Target, the Halobacterial output domain-containing protein from Halalkalicoccus (possibly one domain of it): MDEHSRTVDIADWEAIVSELDRFCVDGMTHVESDMAHCTIGDATIEIHADGRVAGSMPLHEFDGVIETLEFDHVGGTISAESEEITYTFRRPGETIT

Starting design, a 63-residue minibinder: PRRRVRLRFPADAEVKFKGGKIEFFEGNGKHSLEFKDKELIEEIVVRREGDWIYLTIYYRSKN

Co-folded model of the target and the binder:
Amino acid sequence: MDEHSRTVDIADWEAIVSELDRFCVDGMTHVESDMAHCTIGDATIEIHADGRVAGSMPLHEFDGVIETLEFDHVGGTISAESEEITYTFRRPGETIT
Amino acid sequence: PRRRVRLRFPADAEVKFKGGKIEFFEGNGKHSLEFKDKELIEEIVVRREGDWIYLTIYYRSKN
Repeated sequence: MDEHSRTVDIADWEAIVSELDRFCVDGMTHVESDMAHCTIGDATIEIHADGRVAGSMPLHEFDGVIETLEFDHVGGTISAESEEITYTFRRPGETIT
Repeated sequence: PRRRVRLRFPADAEVKFKGGKIEFFEGNGKHSLEFKDKELIEEIVVRREGDWIYLTIYYRSKN
């Protein structure tokens, strides 16, 4: 019912992989034992099981440690959060379909 | 403990910095990094290497 977004603790690796795969529309998801990433066009977001998140797009990079992730599948964002910071990664915009 | 976040962006990128929040634009999207309490920021190191700006922000974490 309320599946537009989901907040997942970094320790719940199985849920992170599932939500990332769902988030990665029109892209490619790659999963390893301690890292998963989604590539859409030239944009990549990597999530590591130890809490490190790295975002890479043609014009910027981010690298930081977080505790939870909120996947907003309708809005096309991942908000990586800790008690101190929030990093928001926006999926590259796709046109209407 | 002392933690850090790192950002890299082109020297000519449009970046807005206000109130502990950094906003930057790429393509049709806006990306952001926000500190929930800017008093946790201990040091900001800026380095330019060629056409790139590297920003490292050190902050105090309870974890």

The site comprised two stretches of the target, M57 to E67 and E81 to R90. Binder strand 1 made backbone hydrogen bonds with the first and strand 4 with the second. Target residues are marked as such below, and all others are the binder's. Every structure and binding effect here was computed, not measured.

The first variant combined F24Q, S32D and L33P. F24 had touched target H60, S32 had paired with the backbone of target T88, and L33 had rested on target F62, I85 and Y87. Computed binding fell sharply, and the binder could not be placed reliably. Proline probably distorted strand 4, although its effect was not isolated.

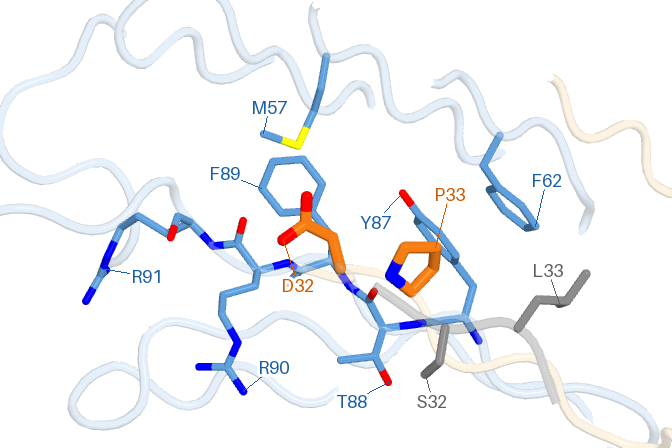
L33P and S32D laid onto the earlier pose near target F62, Y87 and T88, with old side chains gray, new ones orange and target residues blue. These views use one predicted model apiece and draw its polar contacts as dashes; only those that persist from model to model count as bonds in the text.

R8P replaced a strand 1 arginine that held target E61 through backbone pairing, packing and a salt bridge. The variant was predicted to bind much more weakly, in no dependable orientation. Proline lacks both a positive charge and a backbone NH, so it probably undermined the salt bridge and the pairing together.

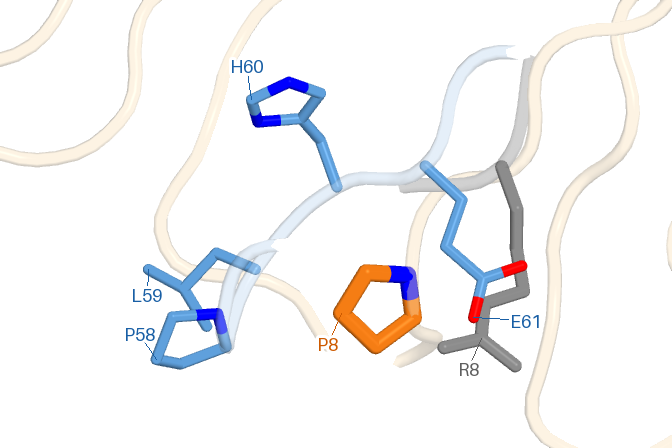
R8P laid onto the earlier pose beside target P58 to E61.

R4L, F24Y and N63S came next. R4 had grazed target D63 and G64, F24 had met target H60, and the terminal N63 had hydrogen-bonded to target E67. The modelled interaction got weaker, and the placement was too uncertain to show why.

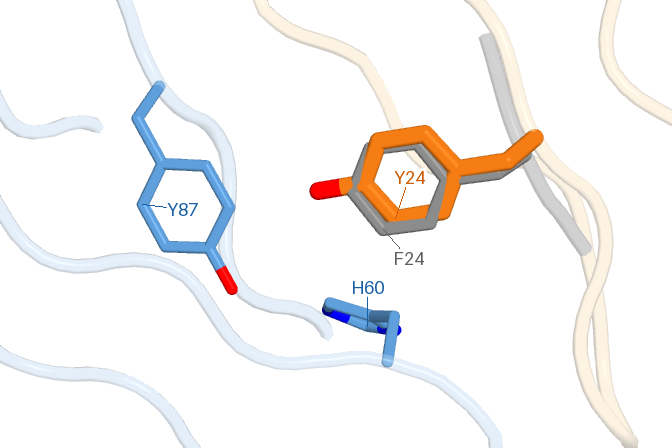
F24Y near target H60 and Y87.

L7K, P10Q and E34I changed the residues lying against target F62, touching target L59 and pairing with target T86, respectively. The set was computed to be strongly unfavorable and left the complex poorly defined. Putting a charged lysine against an aromatic ring was one plausible cause.

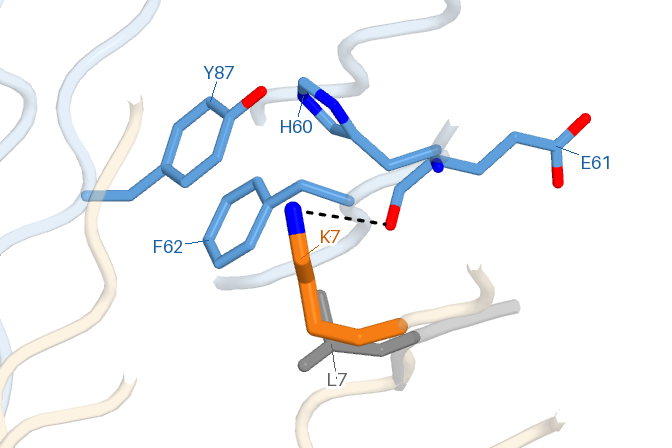
L7K near target H60, F62 and Y87.

S32T, L33F and E34L altered strand 4, where S32 and E34 had paired with target T88 and T86, and L33 had contacted target F62, I85 and Y87. This variant was predicted to bind more tightly and became the working design. The pairing survived, T32 added a hydrogen bond to target T88, and F33 covered target F62 and I85. On strand 1, R3 reached target V65, and V5 reached target G64 and I85. The larger ring may have filled the hydrophobic patch better, and threonine suits strands, but the credit could not be divided.

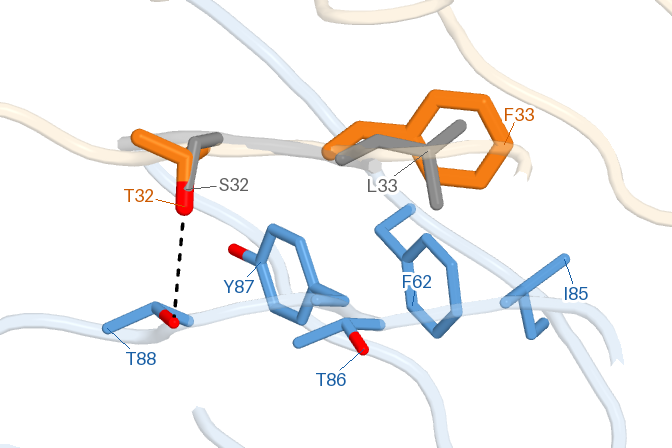
L33F and S32T with target F62, I85 and T88.

R4E reversed a charge that only brushed target D63 and G64. Computed binding went down steeply. E4 stayed peripheral and R6 gained a salt bridge to target D63, while hydrogen bonds from T32 to target T88 and from S61 to target E84 disappeared. Repulsion from the acidic target surface, which needs no direct contact, was a likely factor.

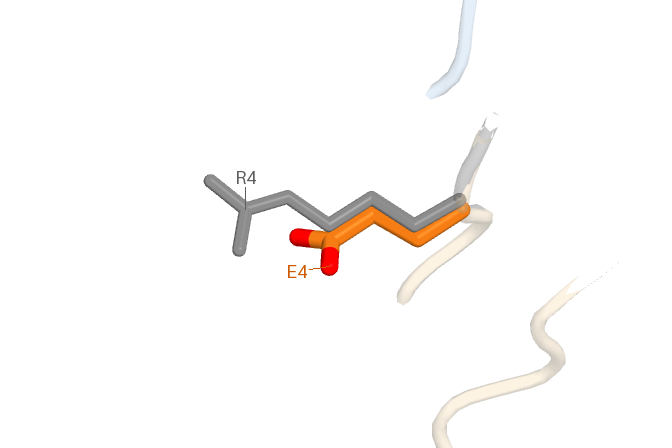
R4E, with no target residue close enough to draw.

E26D, G27E and S61Y all fell in loops. E26 had lain along target M57 to L59 and hydrogen-bonded to target L59 and H60. G27 had no steady partner, and S61 had hydrogen-bonded to target E84. The modelled interaction got stronger, and all three mutations were carried forward. D26 merely skimmed target R90, but E27 now lay against target L59, Y61 leaned on target E84, and R3 formed a salt bridge with target E67. These gains apparently outweighed the lost hydrogen bonds.

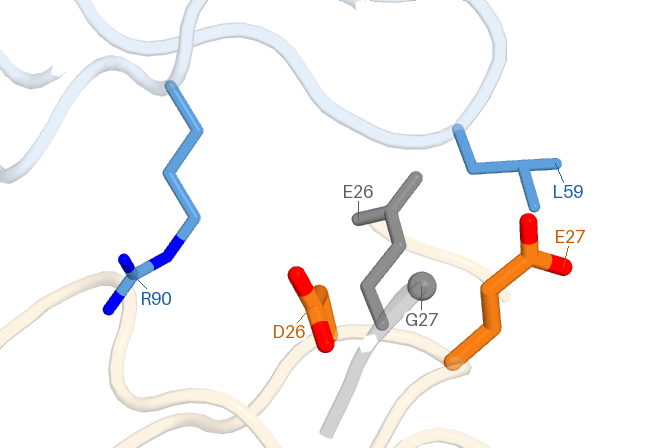
E26D and G27E near target L59 and R90, with the old binder laid onto the new pose.

E27D, K30G and L40Y changed residues that touched target L59, R90 and, faintly, E84, respectively. The variant was predicted to bind more weakly. D27 still reached target L59 and Y40 remained marginal, while G30 nearly lost target R90. Reduced packing or a floppier loop may have cost more than was gained by removing a like charge.

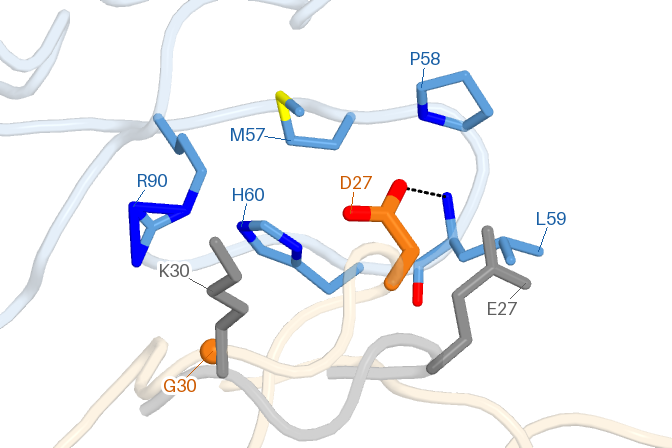
E27D and K30G near target L59, H60 and R90.

L7F, E27N and K36D followed. L7 had contacted target F62 and E27 target L59, while K36 had nestled into the turn from target E81 to I85, forming a salt bridge with target E81. Computed binding dropped heavily, with no trustworthy arrangement of the chains. Aspartate facing this glutamate-rich turn was probably repelled, though the bulkier F7 could also have interfered.

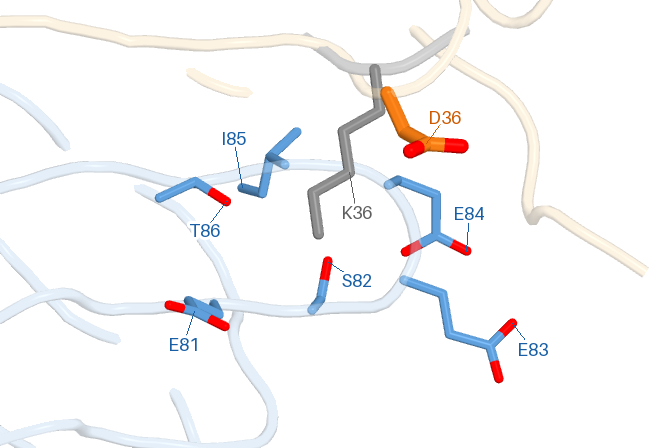
K36D beside target E81 to T86.

R8L, F35L and Y61T replaced the arginine bridging to target E61 and the rings on target I85 and E84. The modelled interaction became much weaker and its geometry uncertain. Losing the charge pair and shrinking two packing residues could each have contributed.

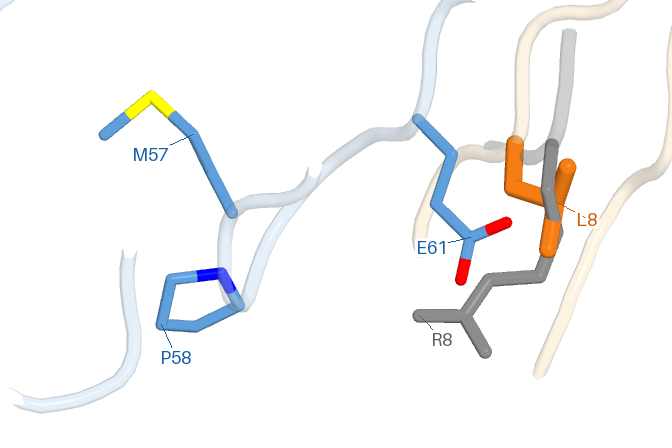
R8L near target M57, P58 and E61.

H31N changed a loop residue whose backbone hydrogen-bonded to target R90. It was computed to be favorable and joined the working design. N31 kept that bond, L40 regained contact with target E84, and T32 lost contact with target Y87. The contacts did not clearly explain the gain, though asparagine may have suited the loop's shape better.

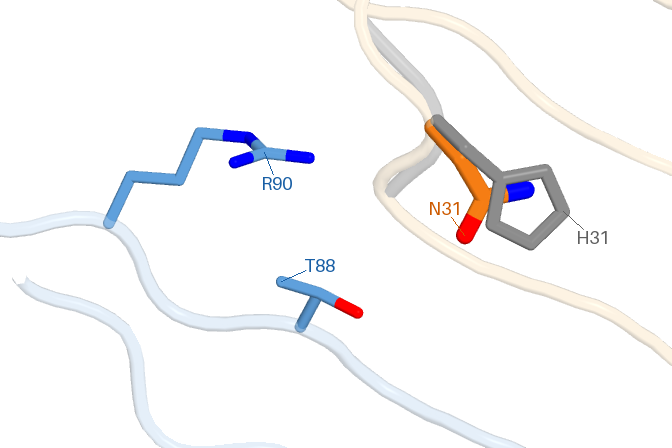
H31N beside target T88 and R90.

D26P, L34Q and F35Y were tried together. D26 had grazed target H60 and R90, L34 had paired with target T86, and F35 had sat on target I85. The variant was predicted to bind far more weakly. Yet the pairing held, P26 met target H60, and Y35 touched target E84 and I85, with only L40 losing target E84. Loop strain or a partly buried hydroxyl was possible, but the contacts offered little explanation.

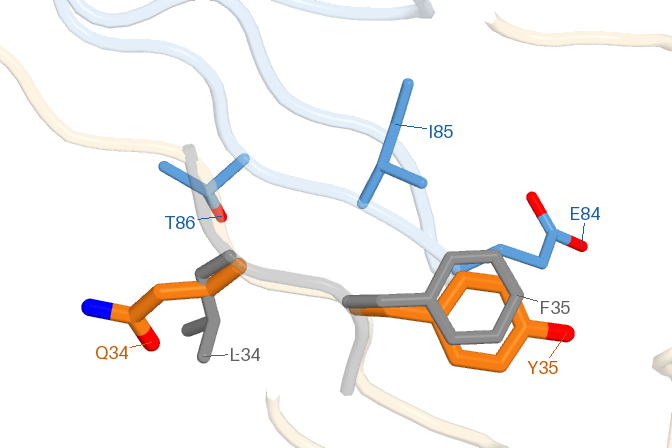
L34Q and F35Y with target E84, I85 and T86.

T32Y, F33N and F35L affected the residue paired with target T88 and the two rings covering target F62 and I85. Computed binding plunged, and no clear docking emerged. A small polar side chain at 33 and a smaller one at 35 probably left the hydrophobic patch poorly covered.

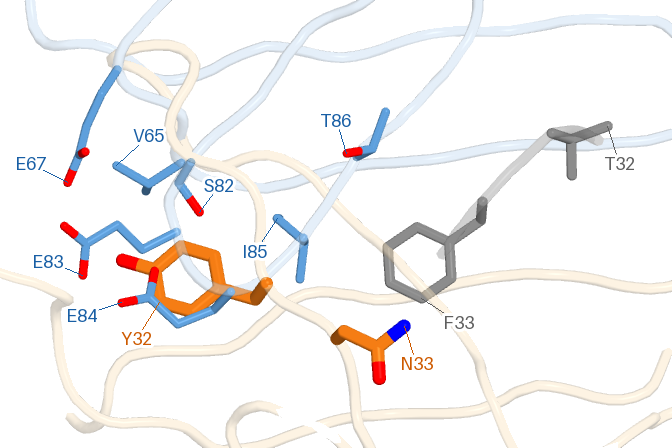
T32Y and F33N laid onto the earlier pose, with target V65, I85 and T86.

P10K replaced a strand 1 proline resting on target L59 and H60. Computed binding was essentially unchanged, and the working design kept P10. With a backbone NH now available, K10 paired with target L59, but E27 lost that residue and R3 lost its salt bridge to target E67. Gains and losses seemed to cancel.

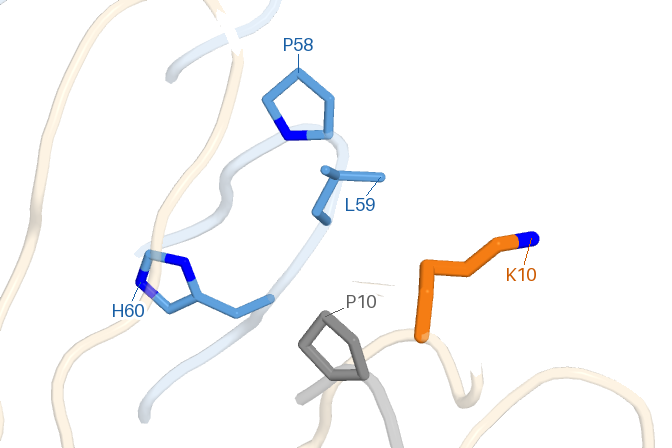
P10K beside target P58, L59 and H60.

R4K, E27D and L40N changed a residue skirting target D63 and G64 and those touching target L59 and E84. The modelled interaction got weaker. K4 and D27 kept similar contacts, whereas N40 had no steady partner. That loss may have mattered, though E27D had also appeared in an earlier unfavorable set.

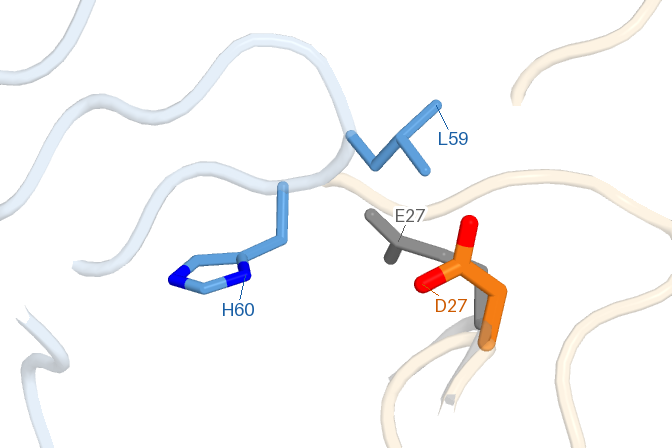
E27D near target L59 and H60.

E27D, F33R and F35Y altered the contact with target L59 and both rings over target F62 and I85. The combination was computed to be very unfavorable, and the binder's position was unresolved. Burying arginine's charge in the hydrophobic patch was a likely cause, although both companions had featured in other setbacks.

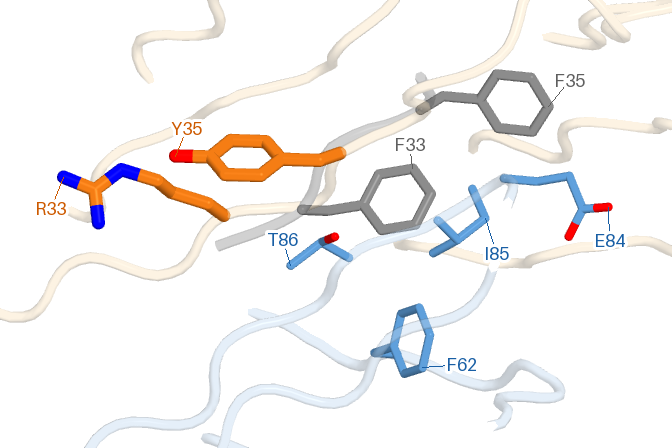
F33R and F35Y near target F62, E84 and I85.

Y59T shortened a strand 6 side chain that lay against target E84. The variant was predicted to bind much more weakly. T59 still touched target E84 and even hydrogen-bonded to it, but Y61 lost its contact there. The ring at 59 may have supported neighboring packing in a way that a hydrogen bond could not replace.

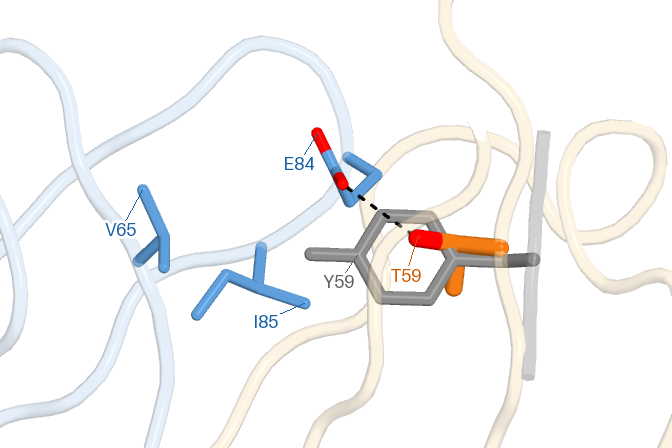
Y59T near target V65, E84 and I85.

L7R replaced the leucine on target F62. Computed binding went down sharply, with no reliable bound arrangement. Lysine and phenylalanine here had also belonged to strongly unfavorable sets, suggesting that the position needed both a nonpolar side chain and a close fit.

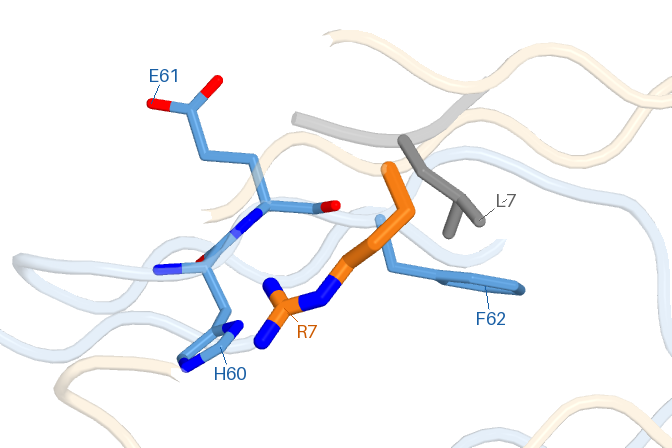
L7R laid onto the earlier pose beside target H60, E61 and F62.

The best design overall carried E26D, G27E, H31N, S32T, L33F, E34L and S61Y. It was predicted to bind far more tightly than the start, with a confidently modelled interface.

Final design: PRRRVRLRFPADAEVKFKGGKIEFFDENGKNTFLFKDKELIEEIVVRREGDWIYLTIYYRYKN

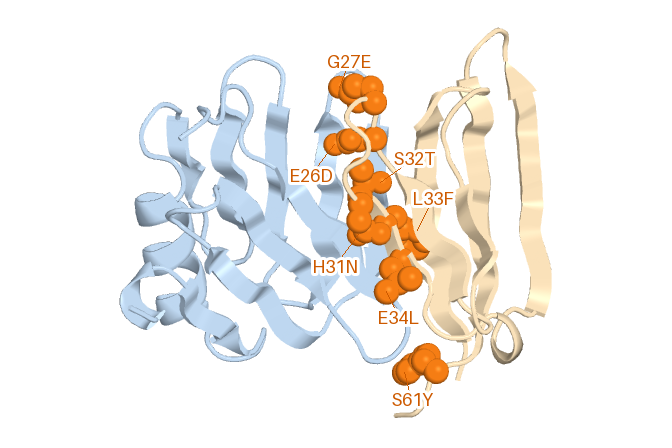
The final complex, with the target pale blue, the binder pale orange and side chains that differ from the start as orange spheres.

The predictions favored a binder that paired with both target strands, through R6 and R8 to target D63 and E61, and through T32, L34 and K36 to target T88, T86 and E84. Between those strands, they favored nonpolar cover for target F62 and I85, with aliphatic V5 and L7 and aromatic F33 and F35. Around the rim, positive R3, R8 and K36 met target E67, E61 and E81, while Y59 and Y61 lay against target E84. Asparagine was preferred to histidine at 31, and position 10 accepted proline or lysine.

Single mutations argued against proline at 8, arginine at 7, glutamate at 4 and threonine at 59. With less certainty, the combined variants argued against proline, polar or charged side chains at 33, an acid at 36, and replacing F35 or L40. Overall, the predictions favored intact strand pairing, a nonpolar center and positive charges facing the acidic rim.